Designing an antibody against a Clostridium TIR domain

The target is a TIR domain-containing protein from Clostridium, and the sequence may cover just one of its domains. The site is mostly helical surface with adjoining loops, and it mixes acidic, amide and aromatic side chains.

Target sequence: MKTYNIFISHAWDYNSDYYRLVEKLKNEPYFYFKNYSVPEHDALKTKTDKELEEALYRQIAPVSAVLIIAGMYYNHRKWIQKEIEIAQFYNKPIIVIKPWGAERLPSELNNFVQVNWQINSIVNAIKTYS

Starting antibody Fv: VH: EVQLVQSGPELKKPGASVKVSCKASGYNFATHGINWVRQAPGQGLEWMGWISGATGVKTYADDFKGRFVFSLDTSVSTAYLQISSLKAEDTAVYYCERGGRDSNWGQGTLVTVSS VL: DIQVTQSPSSLSASVGDRVTITCITSTDAGERLNWYQQKPGKVPKLLISGANILQPGVPSRFSGSGSGTDFTLTISSLQPEDVATYYCLQLSPFQFTFGQGTKVEIK

Here is the predicted structure of the unmutated complex.
Amino acid sequence: MKTYNIFISHAWDYNSDYYRLVEKLKNEPYFYFKNYSVPEHDALKTKTDKELEEALYRQIAPVSAVLIIAGMYYNHRKWIQKEIEIAQFYNKPIIVIKPWGAERLPSELNNFVQVNWQINSIVNAIKTYS
Amino acid sequence: EVQLVQSGPELKKPGASVKVSCKASGYNFATHGINWVRQAPGQGLEWMGWISGATGVKTYADDFKGRFVFSLDTSVSTAYLQISSLKAEDTAVYYCERGGRDSNWGQGTLVTVSS
Amino acid sequence: DIQVTQSPSSLSASVGDRVTITCITSTDAGERLNWYQQKPGKVPKLLISGANILQPGVPSRFSGSGSGTDFTLTISSLQPEDVATYYCLQLSPFQFTFGQGTKVEIK
Repeated sequence: MKTYNIFISHAWDYNSDYYRLVEKLKNEPYFYFKNYSVPEHDALKTKTDKELEEALYRQIAPVSAVLIIAGMYYNHRKWIQKEIEIAQFYNKPIIVIKPWGAERLPSELNNFVQVNWQINSIVNAIKTYS
Repeated sequence: EVQLVQSGPELKKPGASVKVSCKASGYNFATHGINWVRQAPGQGLEWMGWISGATGVKTYADDFKGRFVFSLDTSVSTAYLQISSLKAEDTAVYYCERGGRDSNWGQGTLVTVSS
Repeated sequence: DIQVTQSPSSLSASVGDRVTITCITSTDAGERLNWYQQKPGKVPKLLISGANILQPGVPSRFSGSGSGTDFTLTISSLQPEDVATYYCLQLSPFQFTFGQGTKVEIK
């Protein structure tokens, strides 16, 4: 069984969109993944911005794909941009997940592979680009 | 087809500046970063640093913090390396490289610094 | 600073010989190590990414192995067109580092 190593955008917020995506992936039959987005321990709550950035490097370095939740971008631009930059630094494929009913994406995301918020599309993209 | 085409060879005197260009084609420039790699004559490869195609954020290797500046012009899909206050030891071939699974290298730009 | 040491620095072997080049990193790189080939007068070419992933179009006689700090590039049967200098590159956070290179020649 192939297990996919995945980073899911979280912007250190870990909001409802993040958890909703994690649940969709966990519930997909015959799809196995390891989530590298989870903090190693709660001490990260007290970290400086530099220390949080360094943690993103550690989270993204081992993955085969980086998933960006586009709906988080407007409220979390700083950290989502950092996640994208680190993915590019390590040459990781970037998959942008569009929110339901989204009319437009932020222009900064237009150039990446995009999929709808549907489990089949997301899983197929992970398999294709990993 | 991904291509990185670099500017031609340069002959400079110590203290001058040079700007090497790296024009990318065959892919969306914003989707990948560009590495800069130096190779002095008869020597090995040195990683100089990297610039994000998406944001222009830069990372320099320690030995290249200072006189070496990376930049982009996204309107023409081109990355630049500028070297100021040139020294004889800057004589080298300078490569741009688009990283990833489909690594692609520019042809290299020889910069010669001679009195 | 992250140190990367290749060995040997040069070697000479006969066509058909098995060739092994090693790369040792001063810190744990996981599997974040690439191998490059540079033929005389040519630009470098990526052979292997992620320690062991062979690039499209690279002959199957090339293989990579290792993780952590010890990595190996193997050419199972050396061919005349394999005359080149080989470099490893470690891809740690904030810093990539090339090994010094291994020059491979035919006897």

Every structure and binding outcome described here is computed, and none is measured. Binder residues are marked HC (heavy chain) or LC (light chain) and numbered sequentially along each chain; unmarked residues belong to the target. Each design is made from, and compared with, the best so far, called the working design.

At the start, the heavy chain meets Glu85, Gln88, Phe89, Asn91 and Asn111, while the light chain meets Glu54, Tyr57, Ala61, Phe89 and Tyr90.

1. With glycines in place of HC Ala54 and HC Thr55, does the binder hold the target more tightly? Seemingly not; its predicted grip loosens greatly. In CDR-H2, the alanine grazes Ile84, Gln88 and Phe112, and the threonine hydrogen-bonds to Glu85. The variant has no reliable modelled placement. Lost side chains and a floppier loop may both matter, but neither substitution can be blamed alone. The starting design stays.

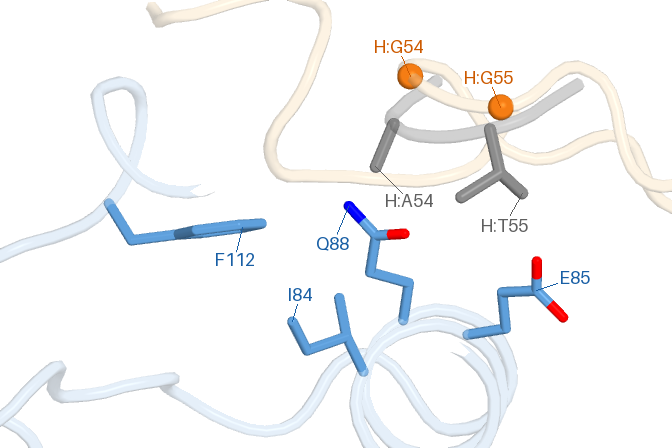
Glycines in place of HC Ala54 and HC Thr55 near Ile84, Glu85, Gln88 and Phe112, with old side chains gray, new ones orange and target residues blue. These views use one predicted model apiece and draw its polar contacts as dashes; some don't hold up in repeat predictions, and the text doesn't count them.

2. How would binding shift with serine in place of HC Asn28? It is predicted to strengthen. Both residues lie against Asn111 and hydrogen-bond to it from CDR-H1, so the contacts do not explain the gain. This becomes the working design.

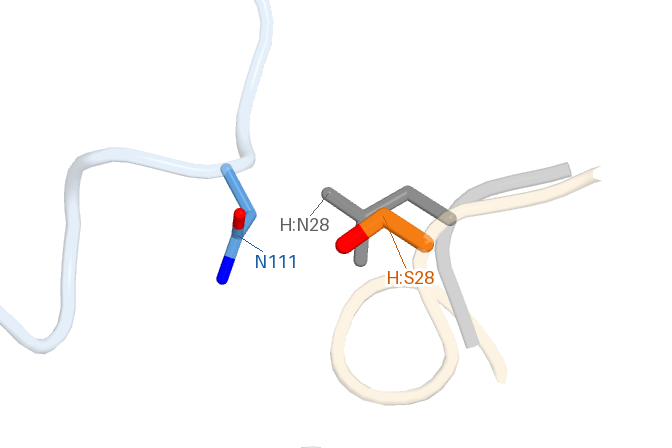
Serine in place of HC Asn28, beside Asn111.

3. Does asparagine in place of HC Thr55 make a weaker binder? Yes, a much weaker one by prediction. Asparagine still touches and hydrogen-bonds to Glu85, but HC Thr59 loses contact with Phe89. Threonine's branched shape may seat the loop better. The threonine stays.

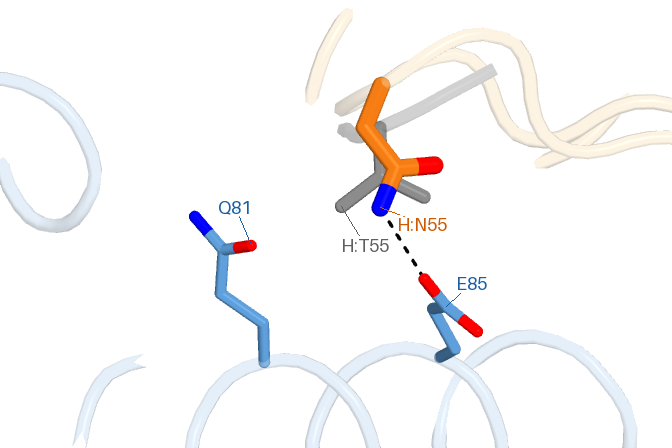
Asparagine in place of HC Thr55, with Gln81 and Glu85.

4. Assume asparagine in place of HC Gly99. Is binding predicted to drop? Yes, sharply. This CDR-H3 glycine only brushes Asn91, and the variant cannot be placed on the target with any certainty. The loop may need glycine's small size or backbone freedom, and the glycine is retained.

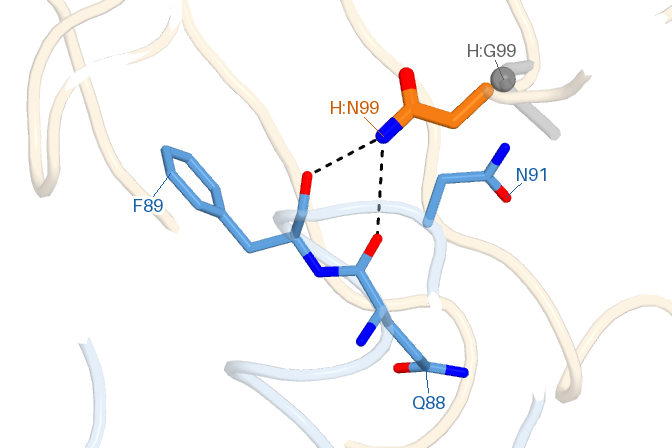
Asparagine in place of HC Gly99, with Gln88, Phe89 and Asn91.

5. With tyrosine in place of HC Thr59, does the binder hold on as well as before? No, it is expected to hold less well. Tyrosine keeps the CDR-H2 contact with Phe89 and adds a hydrogen bond to Tyr57, and LC Leu91 engages Tyr90. However, HC Ser28 no longer nestles against Asn111. The larger ring may shift the binder at a cost, and it is not kept.

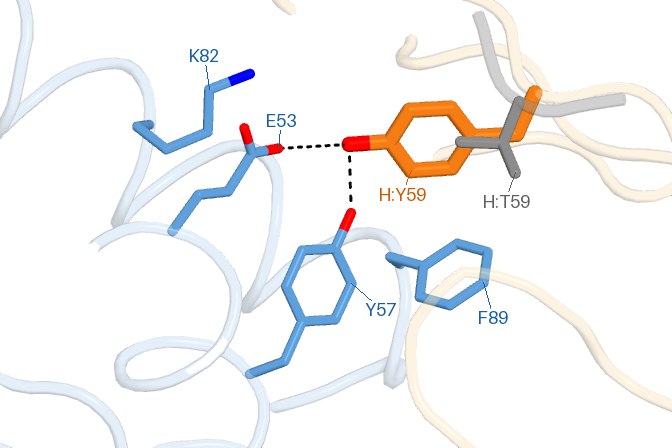
Tyrosine in place of HC Thr59, with Glu53, Tyr57, Lys82 and Phe89.

6. Does arginine in place of LC Phe94 tighten the hold? Seemingly yes; the modelled grip is firmer. The CDR-L3 phenylalanine rests against Glu54 and Tyr57. Arginine still lies along Tyr57 and forms salt bridges with Glu53 and Glu54, while LC Arg32 gains contact with Tyr90. A positive charge plausibly suits this acidic patch better than a neutral ring. This becomes the working design.

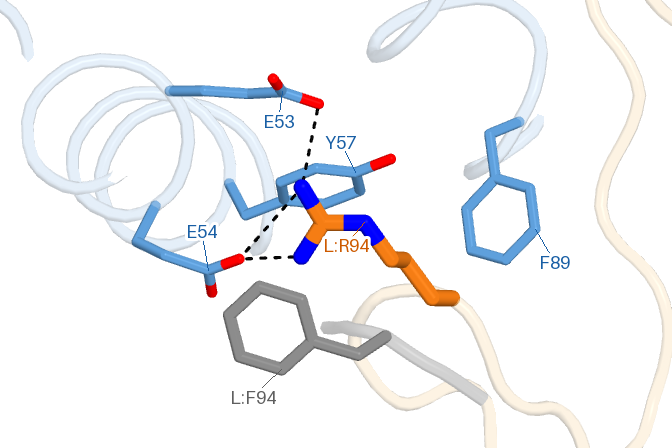
Arginine in place of LC Phe94, with Glu53, Glu54, Tyr57 and Phe89.

7. How would binding respond to glutamine in place of HC Ser28? By prediction, it would hardly shift. Glutamine touches Asn111 without serine's hydrogen bond, and HC Arg101 gains a bond to the Tyr129 backbone. Either the changes offset each other or serine's bond matters little. The serine stays.

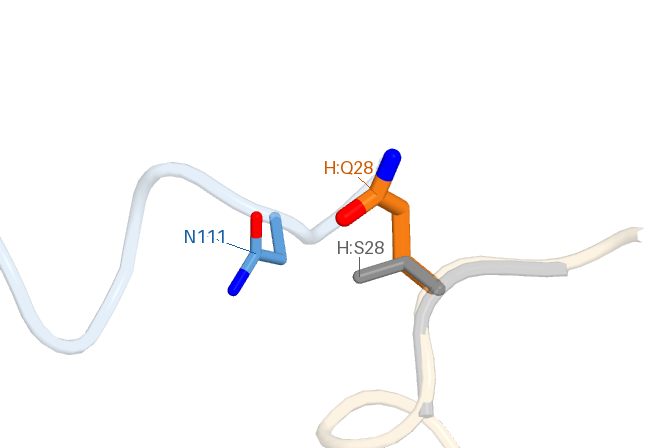
Glutamine in place of HC Ser28, beside Asn111.

8. Do asparagine in place of HC Thr31 and tryptophan in place of LC Arg94 make a weaker binder? Yes, a far weaker one in the prediction. In CDR-H1, asparagine keeps threonine's links to Gln88 and Phe112 but trades close contact with Asn111 for a hydrogen bond to its backbone. Tryptophan hydrogen-bonds to Glu53 and Tyr57 but cannot form salt bridges. Backbone bonds appear elsewhere, while HC Ser28 leaves Asn111 and LC Arg32 leaves Tyr90. The lost charge is a likely contributor, though the effects cannot be separated. Neither substitution is kept.

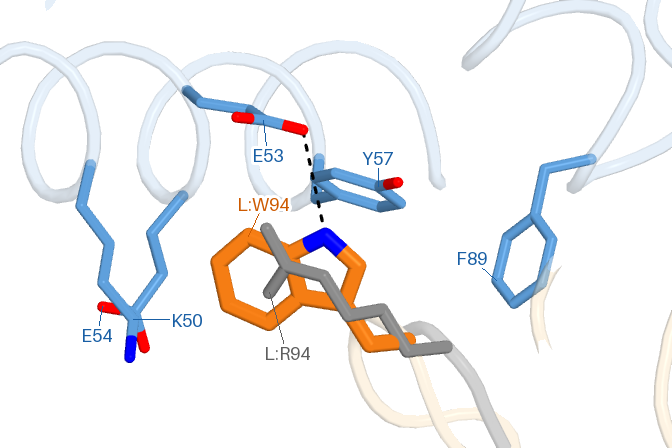
Tryptophan in place of LC Arg94, with Lys50, Glu53, Glu54, Tyr57 and Phe89.

9. Suppose histidine is in place of HC Gly99. Is binding predicted to drop? Yes, steeply. Histidine presses against Phe89 and Asn91, hydrogen-bonding to the former's backbone and to the latter. HC Arg101 bonds to the Asn91 backbone, while HC Thr31 loses Phe112. Taken with asparagine's result, this suggests a side chain here strains the fit, whatever contacts it adds. The glycine stays.

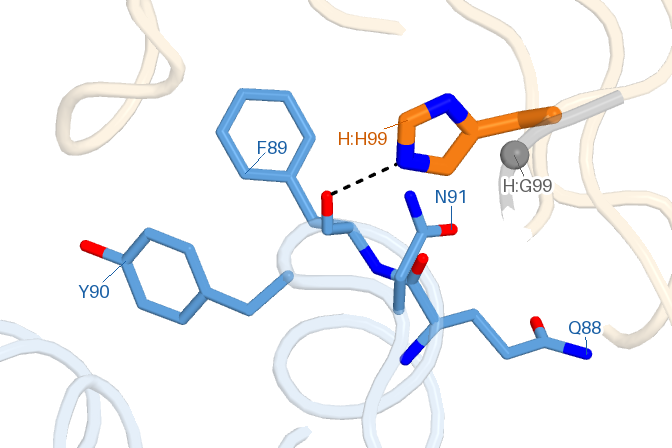
Histidine in place of HC Gly99, with Gln88, Phe89, Tyr90 and Asn91.

10. With leucine in place of HC Gly53, does the binder hold on as well? No, its computed hold is much poorer. The glycine only skims Gln88, and the variant yields no trustworthy bound structure. Leucine may distort the CDR-H2 turn, so the working design is unchanged.

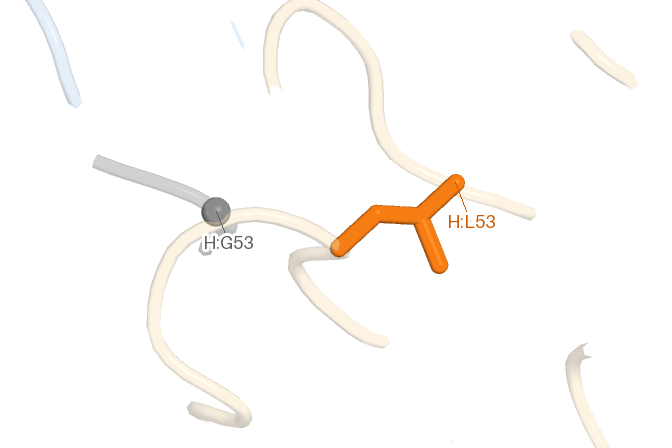
Leucine in place of HC Gly53, with no target residue near enough to draw.

11. Do glycine in place of HC Ser28 and proline in place of HC Gly100 tighten the hold? Seemingly not; the predicted grip loosens. Glycine gives up the contact with Asn111, while proline, like the residue it replaces, only brushes Asn91. HC Ala54 gains a backbone bond to Gln88, and HC Arg101 meets Pro93. Either the lost contact or a stiffer CDR-H3 could be responsible. Both substitutions are dropped.

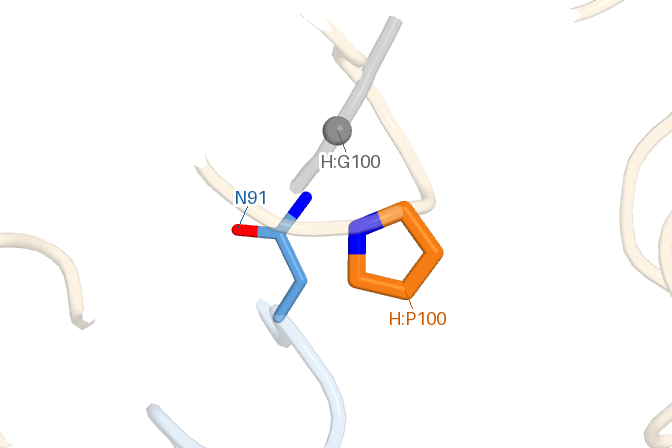
Proline in place of HC Gly100 near Asn91, with the old binder overlaid on the new pose.

12. How would binding shift with isoleucine in place of LC Arg94? It is expected to weaken. Isoleucine still touches Tyr57, but the salt bridges to Glu53 and Glu54 vanish, as does the contact of LC Arg32 with Tyr90. This supports the inference that charge matters here, and the arginine stays.

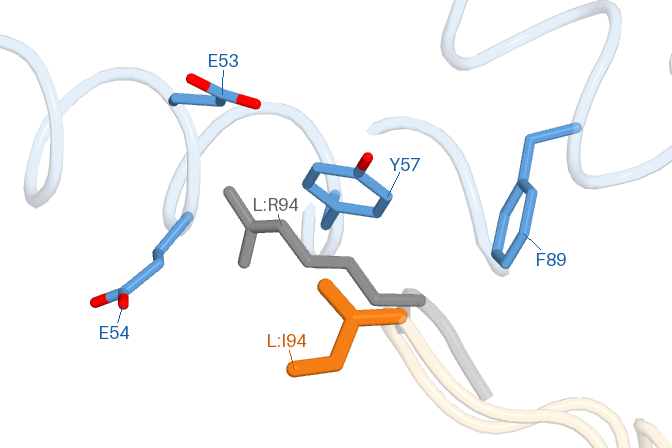
Isoleucine in place of LC Arg94, with Glu53, Glu54, Tyr57 and Phe89.

13. Do leucine in place of LC Gln95 and tryptophan in place of LC Phe96 make a weaker binder? Not weaker; stronger, by prediction. Leucine, like glutamine, scarcely reaches Phe89. Tryptophan keeps phenylalanine's contact with Phe89 and extends to Asn91. Its broader ring may cover this surface better, but the gain belongs to the pair. Both CDR-L3 substitutions enter the working design.

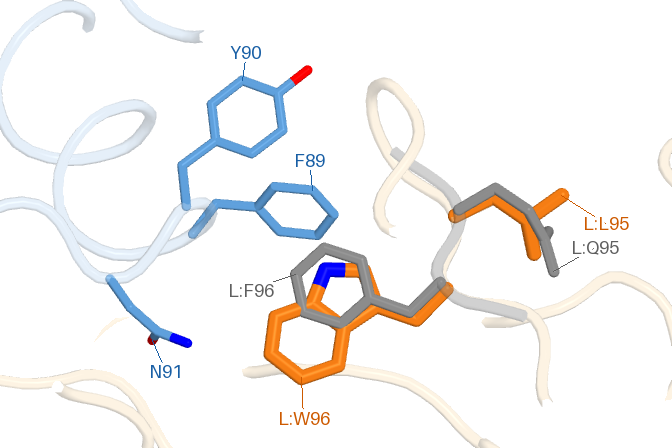
Leucine in place of LC Gln95 and tryptophan in place of LC Phe96, with Phe89, Tyr90 and Asn91.

14. Assume tryptophan in place of LC Ser92. Is binding predicted to drop? Yes, by a wide margin. Both residues merely graze Phe89 and Tyr90, so the contacts offer no explanation, though the bulk might disturb CDR-L3. The serine stays.

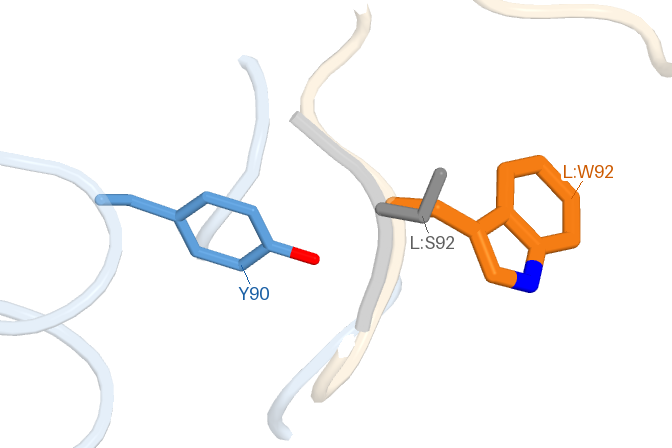
Tryptophan in place of LC Ser92, near Tyr90.

15. With proline in place of LC Arg32, does the binder hold on as well as before? Yes, about as well in the model. Both residues lean on Ala61 and Tyr90, which suggests that this CDR-L1 position supplies surface contact more than charge. With no gain, the arginine stays.

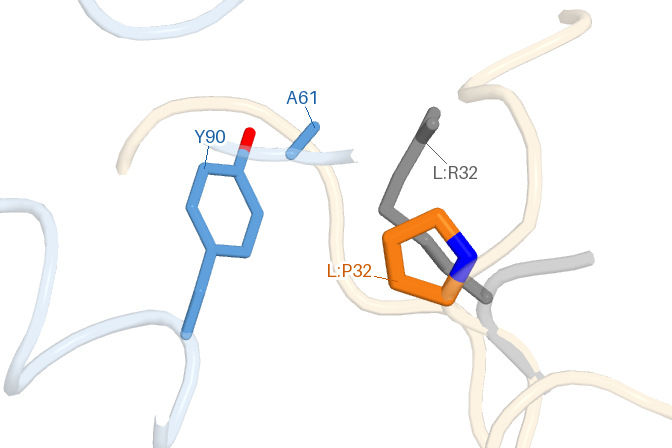
Proline in place of LC Arg32, with Ala61 and Tyr90.

16. Does serine in place of HC Thr55 tighten the hold? Seemingly not; the computed grip loosens. Serine preserves the contact and hydrogen bond with Glu85, as asparagine does, yet both fall short. Threonine's methyl group may improve the fit or steady the loop, and the threonine remains.

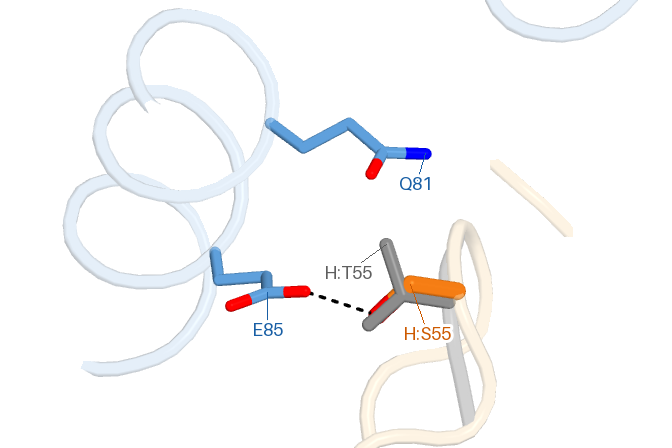
Serine in place of HC Thr55, with Gln81 and Glu85.

17. How would binding shift with phenylalanine in place of HC Ala54? It is predicted to strengthen. Alanine hardly reaches Ile84, Gln88 and Phe112, whereas the ring settles among Gln81, Ile84, Glu108, Leu109 and Phe112. It probably fills a partly hydrophobic hollow that alanine leaves open. This becomes the working design.

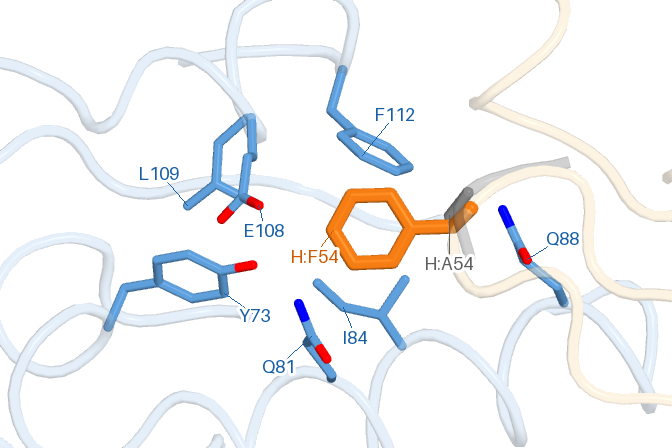
Phenylalanine in place of HC Ala54, with Tyr73, Gln81, Ile84, Gln88, Glu108, Leu109 and Phe112.

The best design overall is design 17, which carries HC Ser28, HC Phe54, LC Arg94, LC Leu95 and LC Trp96. It is predicted to bind far better than the start, with a confidently modelled interface.

Final sequence: VH: EVQLVQSGPELKKPGASVKVSCKASGYSFATHGINWVRQAPGQGLEWMGWISGFTGVKTYADDFKGRFVFSLDTSVSTAYLQISSLKAEDTAVYYCERGGRDSNWGQGTLVTVSS VL: DIQVTQSPSSLSASVGDRVTITCITSTDAGERLNWYQQKPGKVPKLLISGANILQPGVPSRFSGSGSGTDFTLTISSLQPEDVATYYCLQLSPRLWTFGQGTKVEIK

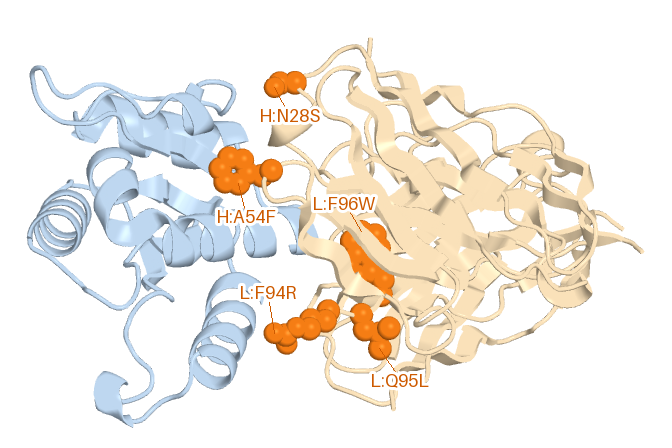
The whole final complex, with the target pale blue, the binder pale orange and side chains that differ from the start as orange spheres.

For this target, the predictions favor a positive side chain at LC 94 facing Glu53 and Glu54, and an aromatic ring at HC 54 against Ile84, Leu109 and Phe112. They favor threonine at HC 55 for Glu85, and serine or glutamine at HC 28 for Asn111. LC Trp96, together with LC Leu95, suits the surface around Phe89 and Asn91. HC Trp47 and HC Trp50 also cover Phe89, while HC Ser52 and the CDR-H1 backbone hydrogen-bond to Gln88, although these contacts are not tested separately.

The predictions disfavor replacing HC Gly53 or HC Gly99, putting large rings at HC 59 or LC 92, and giving up the charge at LC 94. Extra hydrogen bonds alone are a poor guide, since several designs gain them and still lose predicted affinity.